# Paired changes in an antibody Fv designed against Mini-ribonuclease 3

Target, Mini-ribonuclease 3 from the Terrabacteria group: MNPLECNGRTLAFLGDAVWSLAVRDFLVQEGQGKGKMLQKLSISYVSAKSQARFYSLLHEESFFTEEEEATYRRGRNGNTGSVPNNTDVVTYRMSTGFEAILGALYLENNQERIRQIWDKVRTL

Starting Fv, with VH and VL each numbered sequentially: VH: EVQLVESGAEVKKPGSSVKVSCKASGDIFIILIISWVRQAPGQGLEWMGGIFVGFSTTNYAQKFQGRVTITADESTSTAYMELSSLRSEDTAVYYCAREVRLGFIFGITDAALYVWGQGTTVTVSS VL: QSALTQPASVSGSLGQSVTISCTGSSSNLGGGYFASWYQQHPGKAPNLMIYDSNRASGVSNRFSGSKSGNTASLTISGLQAEDEADYYCSSSAGGKQIVFGGGTKLTVL

Backbone model:
């Protein structure tokens, strides 16, 4: 499917799952099956606050391509729904933009770039 | 940004133990992996072991297996390395470092040591 | 004896390029694990410069890393006086082990 045929919120919906899979794969391998710690540790990677921070830092390093930045803006600017508790609007929109990048890369079958983003995030 | 601050210099007698602390700040402690590396005077770097704090899972270099114990205390955001049965050859600077493990689904897990403590000098008397 | 082999010393003149090699075995670099490179000035903690072919945050583009088979290389171009230091390579090995090279002293002439 061509990512340009999806709105930014649809891309973020998919990207949420893509990112969560990378996080869960890592934590399951490291944690040897401890369920309570898996959920607690995952928040550090999947929360809106964390994802907004990841985007900000990677953006400052010019890590993303022009196409990826355009996809980010489609996700960030397309968000008009409700905002989760304890999260301001700017943070939530940024997290949606970050997830939209991952959703688009998934639809393009660009697993290598998804891996690069995940690896880069863990150096932050 | 993660910062690691180690405890002060130690002078020990042969046969005793030393416990070096490494206080972490600037990130969530339970997601950190803390490695320990030592360096004898005029010598190279030698990895001793590490801990994934949140899981309390440890890995030790074979050379130190049985003499080294690595622990972490979440309430103080502090990791510890204890080396027992000290010998003069254990005189070294002991570093803690933030280890980052990289990889993706079904990939090989690689590691790098991103942030280092200032080092703790341990002298074992002659 | 170090698990990874580095030359004991290398030298280069200001403005030139040098390359430091790091050779491992099938249990580390040759097994598909990447190399990392650390710079250490006298009396200071090591500092990560390169992991795989990536520069660590804040590291000059004069530093680059590559790997072929079980040999990794650190190349420093445009040598400056402050590049004079010890350089260590490292690699992962099975069982979440980390191994280091013996270190290379870089002298800038």
């Amino acid at each position: 499917m061509n990512p340009l045929e999806c709105n930014g919120r649809t891309l973020a919906f998919l990207g949420d799952a893509v990112w969560s899979l990378a996080v869960r794969d890592f934590l399951v391998q490291e944690g040897q099956g401890k369920g309570k710690m898996l959920q607690k540790l995952s928040i550090s990677y999947v929360s809106a606050k964390s994802q907004a921070r990841f985007y900000s830092l990677l953006h400052e390093e010019s890590f993303f391509t022009e196409e990826e930045e355009a996809t980010y803006r489609r996700g960030r600017n397309g968000n008009t729904g409700s905002v989760p508790n304890n999260t301001d609007v700017v943070t939530y929109r940024m997290s949606t933009g970050f997830e939209a990048i991952l959703g688009a890369l998934y639809l393009e079958n660009n697993q290598e770039r998804i891996r690069q983003i995940w690896d880069k995030v863990r150096t932050l | 940004e993660v910062q690691l601050v180690e405890s002060g210099a130690e002078v020990k007698k042969p046969g005793s133990s030393v416990k070096v602390s490494c206080k972490a700040s600037g990130d969530i402690f339970i997601i950190l992996i803390i490695s320990w590396v030592r360096q004898a005077p005029g010598q190279g770097l030698e990895w001793m072991g590490g801990i994934f704090v949140g899981f309390s899972t440890t890995n030790y270099a074979q050379k130190f297996q049985g003499r080294v114990t690595i622990t972490a205390d979440e309430s103080t955001s502090t990791a510890y390395m204890e080396l027992s049965s000290l010998r003069s050859e254990d005189t070294a600077v002991y570093y803690c470092a933030r280890e980052v493990r990289l990889g993706f689904i079904f990939g090989i897990t690689d590691a790098a040591l991103y942030v280092w403590g200032q080092g703790t000098t341990v002298t074992v008397s002659s | 004896q170090s698990a990874l082999t580095q030359p004991a010393s290398v030298s280069g003149s200001l403005g030139q390029s040098v390359t430091i090699s790091c050779t491992g075995s099938s249990s580390n670099l040759g097994g598909g694990y990447f190399a990392s490179w650390y710079q250490q000035h006298p009396g200071k903690a090591p500092n990560l410069m390169i992991y795989d072919s990536n520069r660590a945050s804040g590291v000059s583009n004069r530093f680059s890393g590559s790997k072929s088979g079980n040999t990794a290389s650190l190349t420093i171009s445009g040598l400056q006086a402050e590049d004079e230091a010890d350089y260590y390579c490292s690699s992962s090995a099975g069982g979440k082990q980390i191994v280091f090279g013996g270190g290379t002293k870089l002298t800038v002439l």

All structures are computed, and every effect comes from comparing predicted interfaces, not from measurement.

## 1. VH I28N and VH F55V

VH I28N with VH F55V reduces predicted binding relative to the starting Fv, which remains the template. In the template, VH I28 in CDR-H1 grazes target S44, while VH F55 in CDR-H2 lies against target E30, G31, M37, L38 and L41. The variant cannot be placed reliably on the target, so its contacts are unknown, although valine would probably cover less of this largely hydrophobic patch.

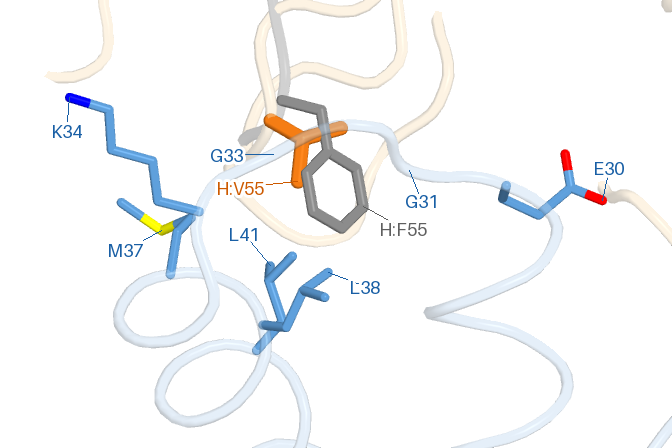
VH F55V beside target E30, M37, L38 and L41, with the old side chain gray, the new one orange and target residues blue. The close-ups each come from a single predicted structure, whose polar contacts are dashed; the discussion ignores those that don't recur across predictions.

## 2. VH G54V and VH R98K

Combining VH G54V with VH R98K gives a large predicted loss. VH G54 lies at the edge of target M37, and VH R98 in CDR-H3 hydrogen-bonds to the backbone of target R122 and L124. The variant's binding geometry is uncertain. Valine may strain CDR-H2, or lysine may fail to bridge backbone groups as arginine's broader guanidinium can.

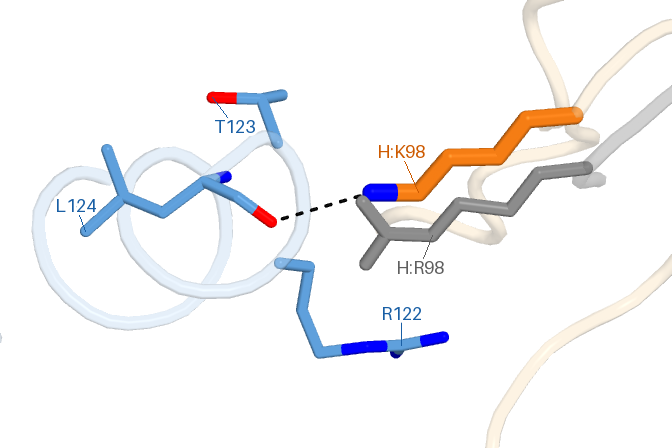
VH R98K with target R122, T123 and L124.

## 3. VH I28D and VH I30L

The predicted effect of VH I28D with VH I30L is positive, and this variant becomes the template. VH D28 turns a marginal contact with target S44 into a hydrogen bond, a natural pairing of carboxylate and hydroxyl. VH L30 keeps isoleucine's contact with target K40 but not L41, and VH G103 loses its backbone hydrogen bond to target R122. The new bond may outweigh these losses, but neither change is tested alone.

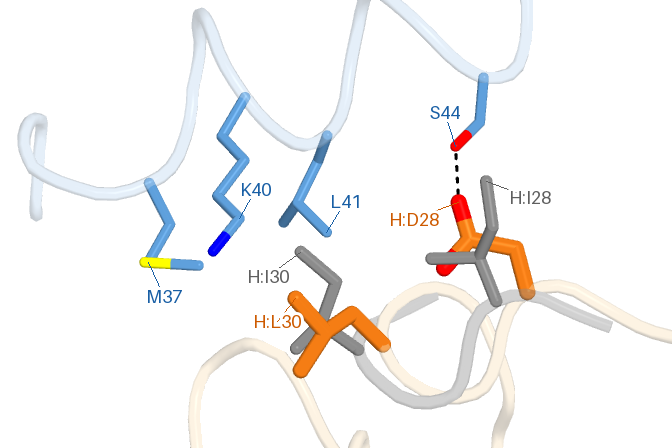
VH I28D and VH I30L with target M37, K40, L41 and S44.

## 4. VH F104Y and VH F106G

VH F104Y and VH F106G together produce a large predicted gain, and both are carried forward. VH Y104 retains phenylalanine's packing against target I114 and R115, adds A22, and hydrogen-bonds to Q111. VH F106 has no stable target contact, and the glycine replacing it only brushes target D25 and Q29. Removing that ring may let CDR-H3 settle against the helices, so the gain need not come from the new hydrogen bond.

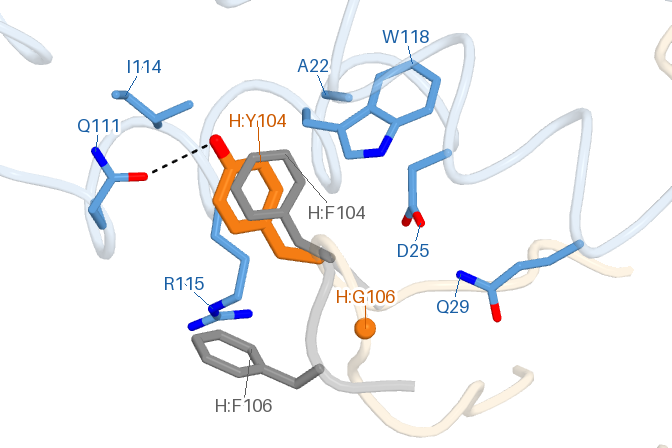
VH F104Y and VH F106G with target A22, D25, Q29, Q111, I114 and R115.

## 5. VH L30S and VH V100Q

With VH L30S and VH V100Q, predicted binding is greatly reduced. VH S30 gives up leucine's packing against target K40 and only skims L41. VH Q100 keeps valine's contact with target T123 but exchanges packing against R122 for a hydrogen bond to the D119 backbone. Although VH R101 gains contact with target F26, the result suggests that nonpolar groups better suit the long lysine and arginine side chains here.

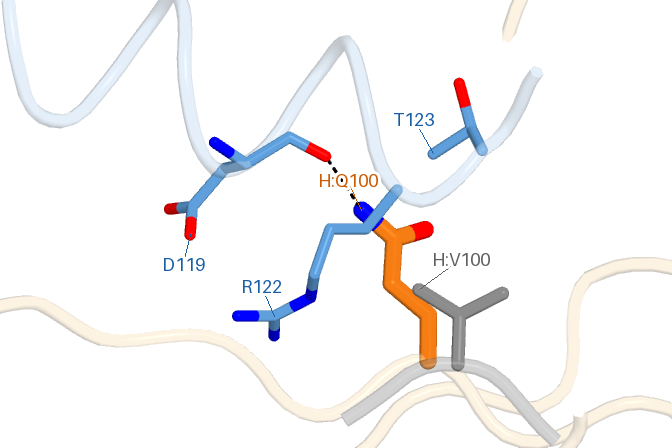
VH V100Q with target D119, R122 and T123.

## 6. VH D27N and VH I31F

Pairing VH D27N with VH I31F has a negative predicted effect. VH N27 hydrogen-bonds to the backbone of target L124, where aspartate has no lasting contact. VH F31 rests against target S44 and Y45, just as isoleucine does. These contacts do not explain the loss, which could reflect the bulkier ring or the removed charge.

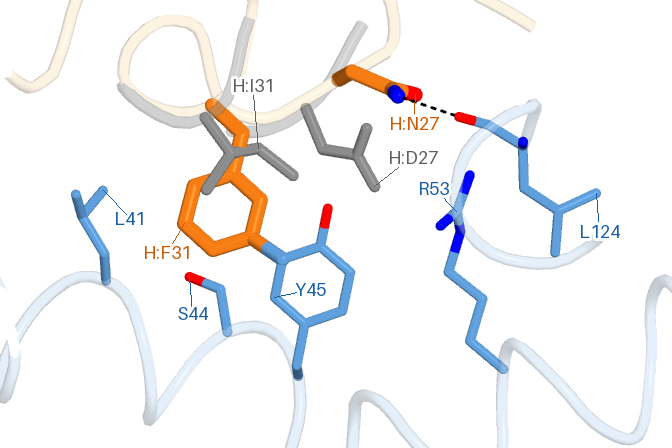
VH D27N and VH I31F with target S44, Y45, R53 and L124.

## 7. VH G54V and VH Y114L

VH G54V plus VH Y114L leads to a large predicted loss. VH V54 presses against target M37 and L41, which glycine scarcely reaches, and VH L114 preserves tyrosine's contact with target T123. Elsewhere, VH I31 loses target S44 and gains L41, VH F55 loses target L27, and VH R98 loses its bond to the target T123 backbone. Added bulk at VH 54 may displace its neighbors, consistent with variant 2, although neither variant isolates it.

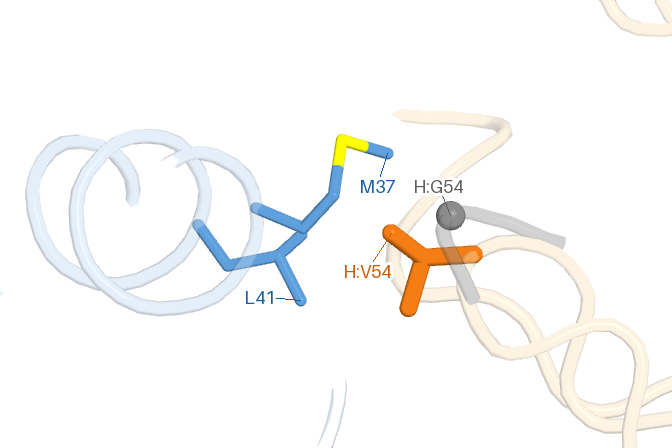
VH G54V with target M37 and L41.

## 8. VH T109R and VH A112F

VH T109R with VH A112F improves predicted binding, making this the new template. Whereas threonine only grazes target E30, VH R109 forms a salt bridge with target D25 and lies along Q29. VH F112 reaches target T123, where alanine has no steady contact. VH T57 also gains target K34, while VH G103 loses its backbone bond to target D119. Charge pairing on the acidic helix and added packing near the C-terminus may both contribute.

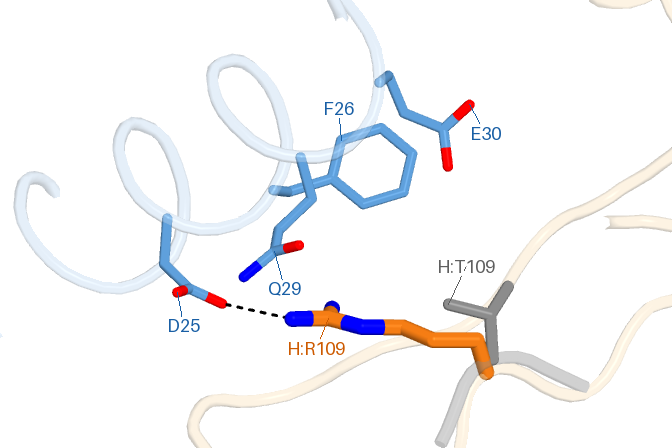
VH T109R with target D25, F26, Q29 and E30.

## 9. VH T57K and VH G107E

VH T57K and VH G107E leave predicted binding essentially unchanged, and the template is kept. VH K57 loses threonine's packing against target Q32 and K34, merely brushing E30 and Q32. Unlike glycine, VH E107 reaches the target, forming a salt bridge with R115 but approaching the like-charged D119. VH F55, R101 and G103 gain contacts, while VH V100 and F112 lose target T123. These effects appear to cancel.

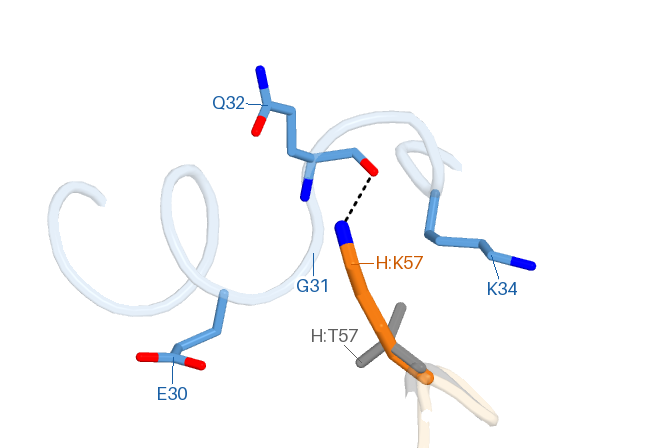
VH T57K with target E30, G31, Q32 and K34.

## 10. VH T57V and VH R101F

For VH T57V with VH R101F, the result is a predicted loss. VH V57 keeps threonine's contacts with target Q32 and K34 and adds G31. VH F101 touches target E30 but lacks arginine's salt bridge to it and the backbone hydrogen bond to target R122. VH V100 and F112 also separate from target T123. The missing polar anchors are a plausible cause.

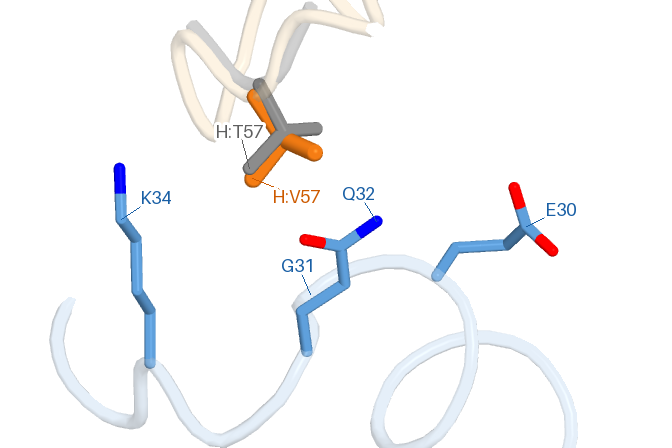
VH T57V with target E30, G31, Q32 and K34.

## 11. VH F55L and VH I105L

The predicted effect of VH F55L with VH I105L is about neutral, and neither is retained. Of phenylalanine's broad patch, VH L55 holds only target E30 and L41. VH L105 keeps target L21 and D25 but loses A22. VH R109 switches its salt bridge from target D25 to E30, and VL K96 bonds to the target Q29 backbone. Leucine seems to preserve enough hydrophobic packing, perhaps helped by these rearrangements.

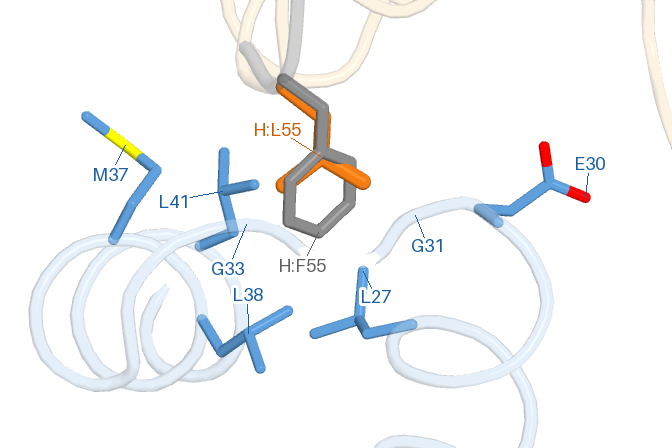
VH F55L with target L27, E30, M37, L38 and L41.

## 12. VH L102A and VL K96I

When VH L102A accompanies VL K96I, predicted binding is reduced. VH A102 still meets target D119 but lacks leucine's reach to R122. In CDR-L3, VL K96 skims target Q29, E30 and Q32, and isoleucine skims only Q32. Lost packing against R122 may be the main cost, despite new bonds from VH G103 to target D119 and from VH R109 to target E30.

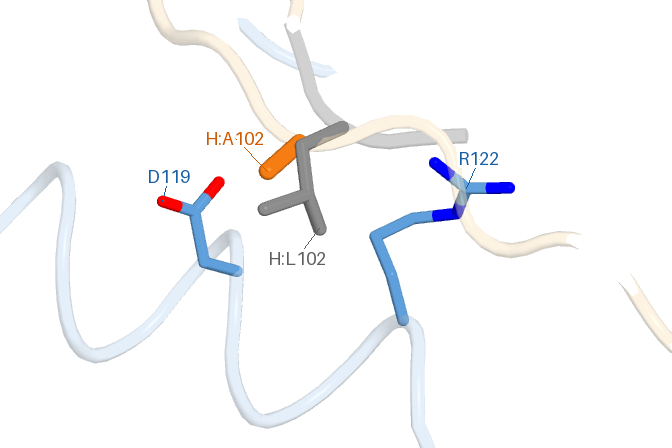
VH L102A with target D119 and R122.

## 13. VH F55V and VL K96N

VH F55V with VL K96N has a strongly negative predicted effect. VH V55 contacts only target G31, giving up L27, E30, M37, L38, L41 and the backbone hydrogen bond to K34. VL N96 loses lysine's already faint contacts. Together with variants 1 and 11, this suggests that valine is too short for a patch that leucine can still reach.

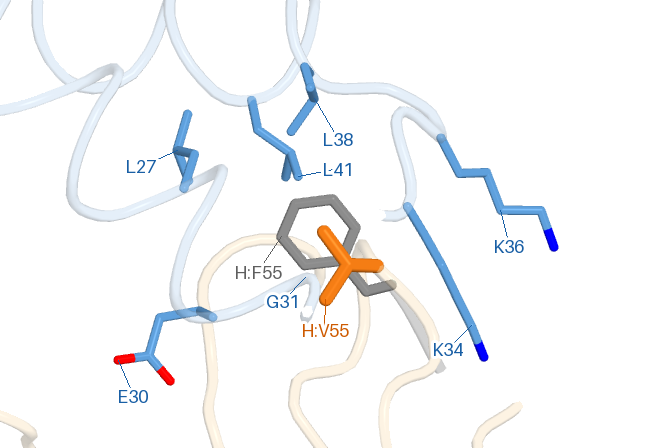
VH F55V with target L27, E30, G31, K34, L38 and L41.

## 14. VH Y104F and VL K96S

After VH Y104F and VL K96S, predicted binding is about the same, so the template stands. VH F104 loses the hydrogen bond to target Q111 but stays against A22, I114, R115 and W118. VL S96 lacks lysine's glancing contacts, while VH I105 gains a backbone bond to target D25 and VH R109 a salt bridge to target E30. Both the hydroxyl and the lysine appear dispensable, hinting that VH F106G matters in variant 4.

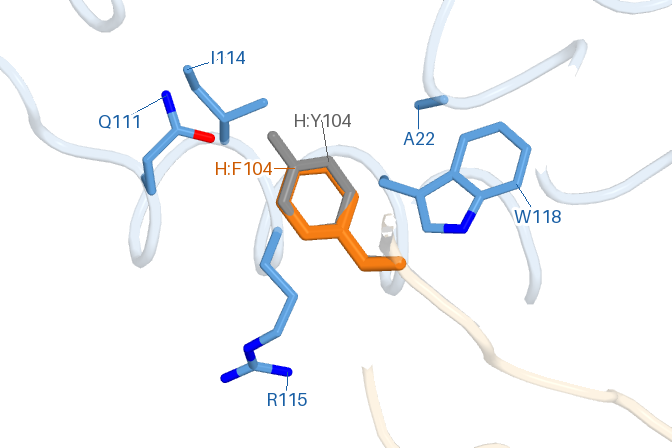
VH Y104F with target A22, Q111, I114, R115 and W118.

## 15. VH F55L and VH Y104R

VH F55L combined with VH Y104R sharply reduces predicted binding. VH L55 again keeps only target E30 and L41. VH R104 forfeits tyrosine's packing and hydrogen bond and brings a positive charge close to target R115. Nearby, VH G103 loses its backbone bond to target W118, and VH I105 loses target L21. Because VH L55 is tolerated in variant 11, the arginine is the likelier cause.

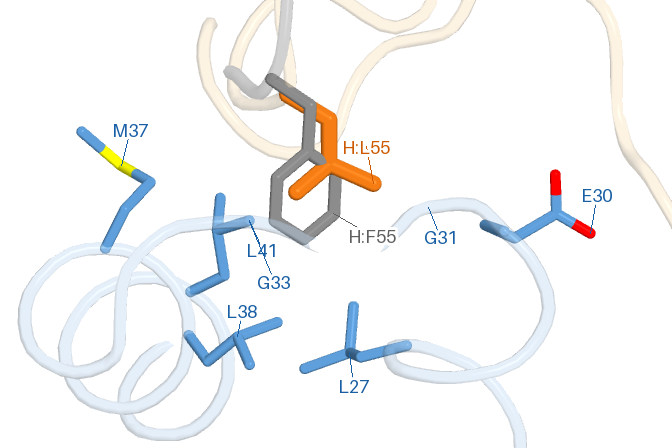
VH F55L with target L27, E30, M37, L38 and L41.

## 16. VH R101S and VH I105P

VH R101S and VH I105P bring a large predicted loss. VH S101 keeps the backbone bond to target R122 but replaces the E30 salt bridge with a hydrogen bond. VH P105 matches isoleucine's contacts with target L21, A22 and D25. VH V100 and F112 lose target T123, and VH R98 comes near the like-charged target R122. Lost charge pairing, a loop constrained by proline, or both may be responsible.

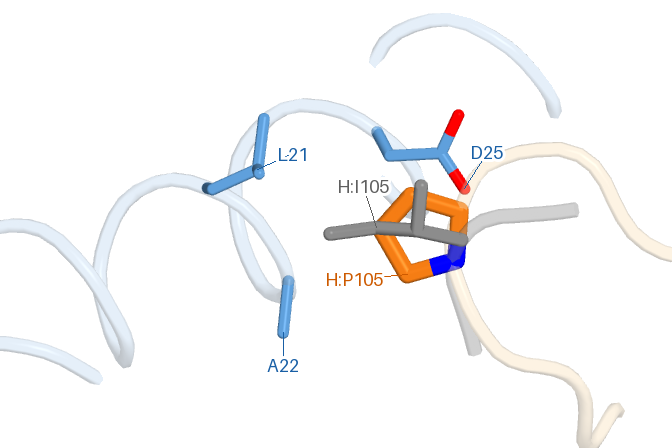
VH I105P with target L21, A22 and D25.

## Final design and target preferences

Variant 8 ranks highest, with a large predicted gain over the starting Fv. It carries VH I28D, I30L, F104Y, F106G, T109R and A112F.

Final Fv: VH: EVQLVESGAEVKKPGSSVKVSCKASGDDFLILIISWVRQAPGQGLEWMGGIFVGFSTTNYAQKFQGRVTITADESTSTAYMELSSLRSEDTAVYYCAREVRLGYIGGIRDAFLYVWGQGTTVTVSS VL: QSALTQPASVSGSLGQSVTISCTGSSSNLGGGYFASWYQQHPGKAPNLMIYDSNRASGVSNRFSGSKSGNTASLTISGLQAEDEADYYCSSSAGGKQIVFGGGTKLTVL

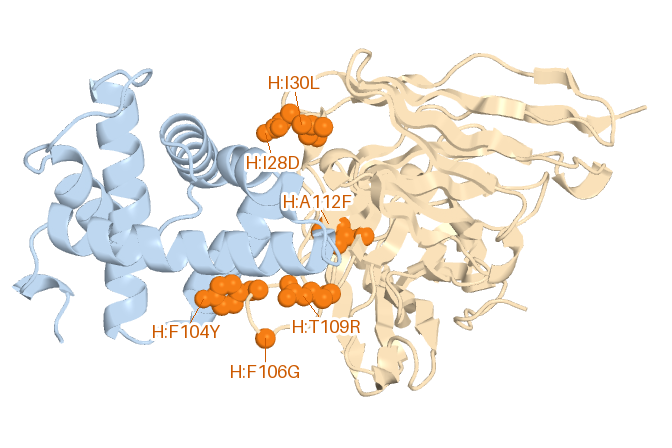
The final complex, with the target pale blue, the Fv pale orange and side chains differing from the start as orange spheres.

The predictions favor an interface carried by VH, with hydrophobic anchors in CDR-H2 and CDR-H3. VH 55 suits phenylalanine or leucine against target E30 and L41. VH 104 suits tyrosine or phenylalanine against target A22, I114, R115 and W118, with isoleucine or leucine beside it at VH 105. Arginines at VH 101 and 109 complement target E30 and D25, while VH R98 holds the target's C-terminal backbone. Nonpolar residues at VH 100, 102 and 112 cover target D119, R122 and T123. In CDR-H1, the favored pairing is VH D28 at target S44 with VH L30 at target K40.

Because changes come in pairs, individual preferences remain inferences. The predictions favor glycine at VH 54 and 106 and tolerate serine at VL 96. They disfavor valine at VH 54 or 55, positive charge at VH 104, polar replacements at VH 30 and 100, a shortened VH 102, and loss of the VH 101 salt bridge.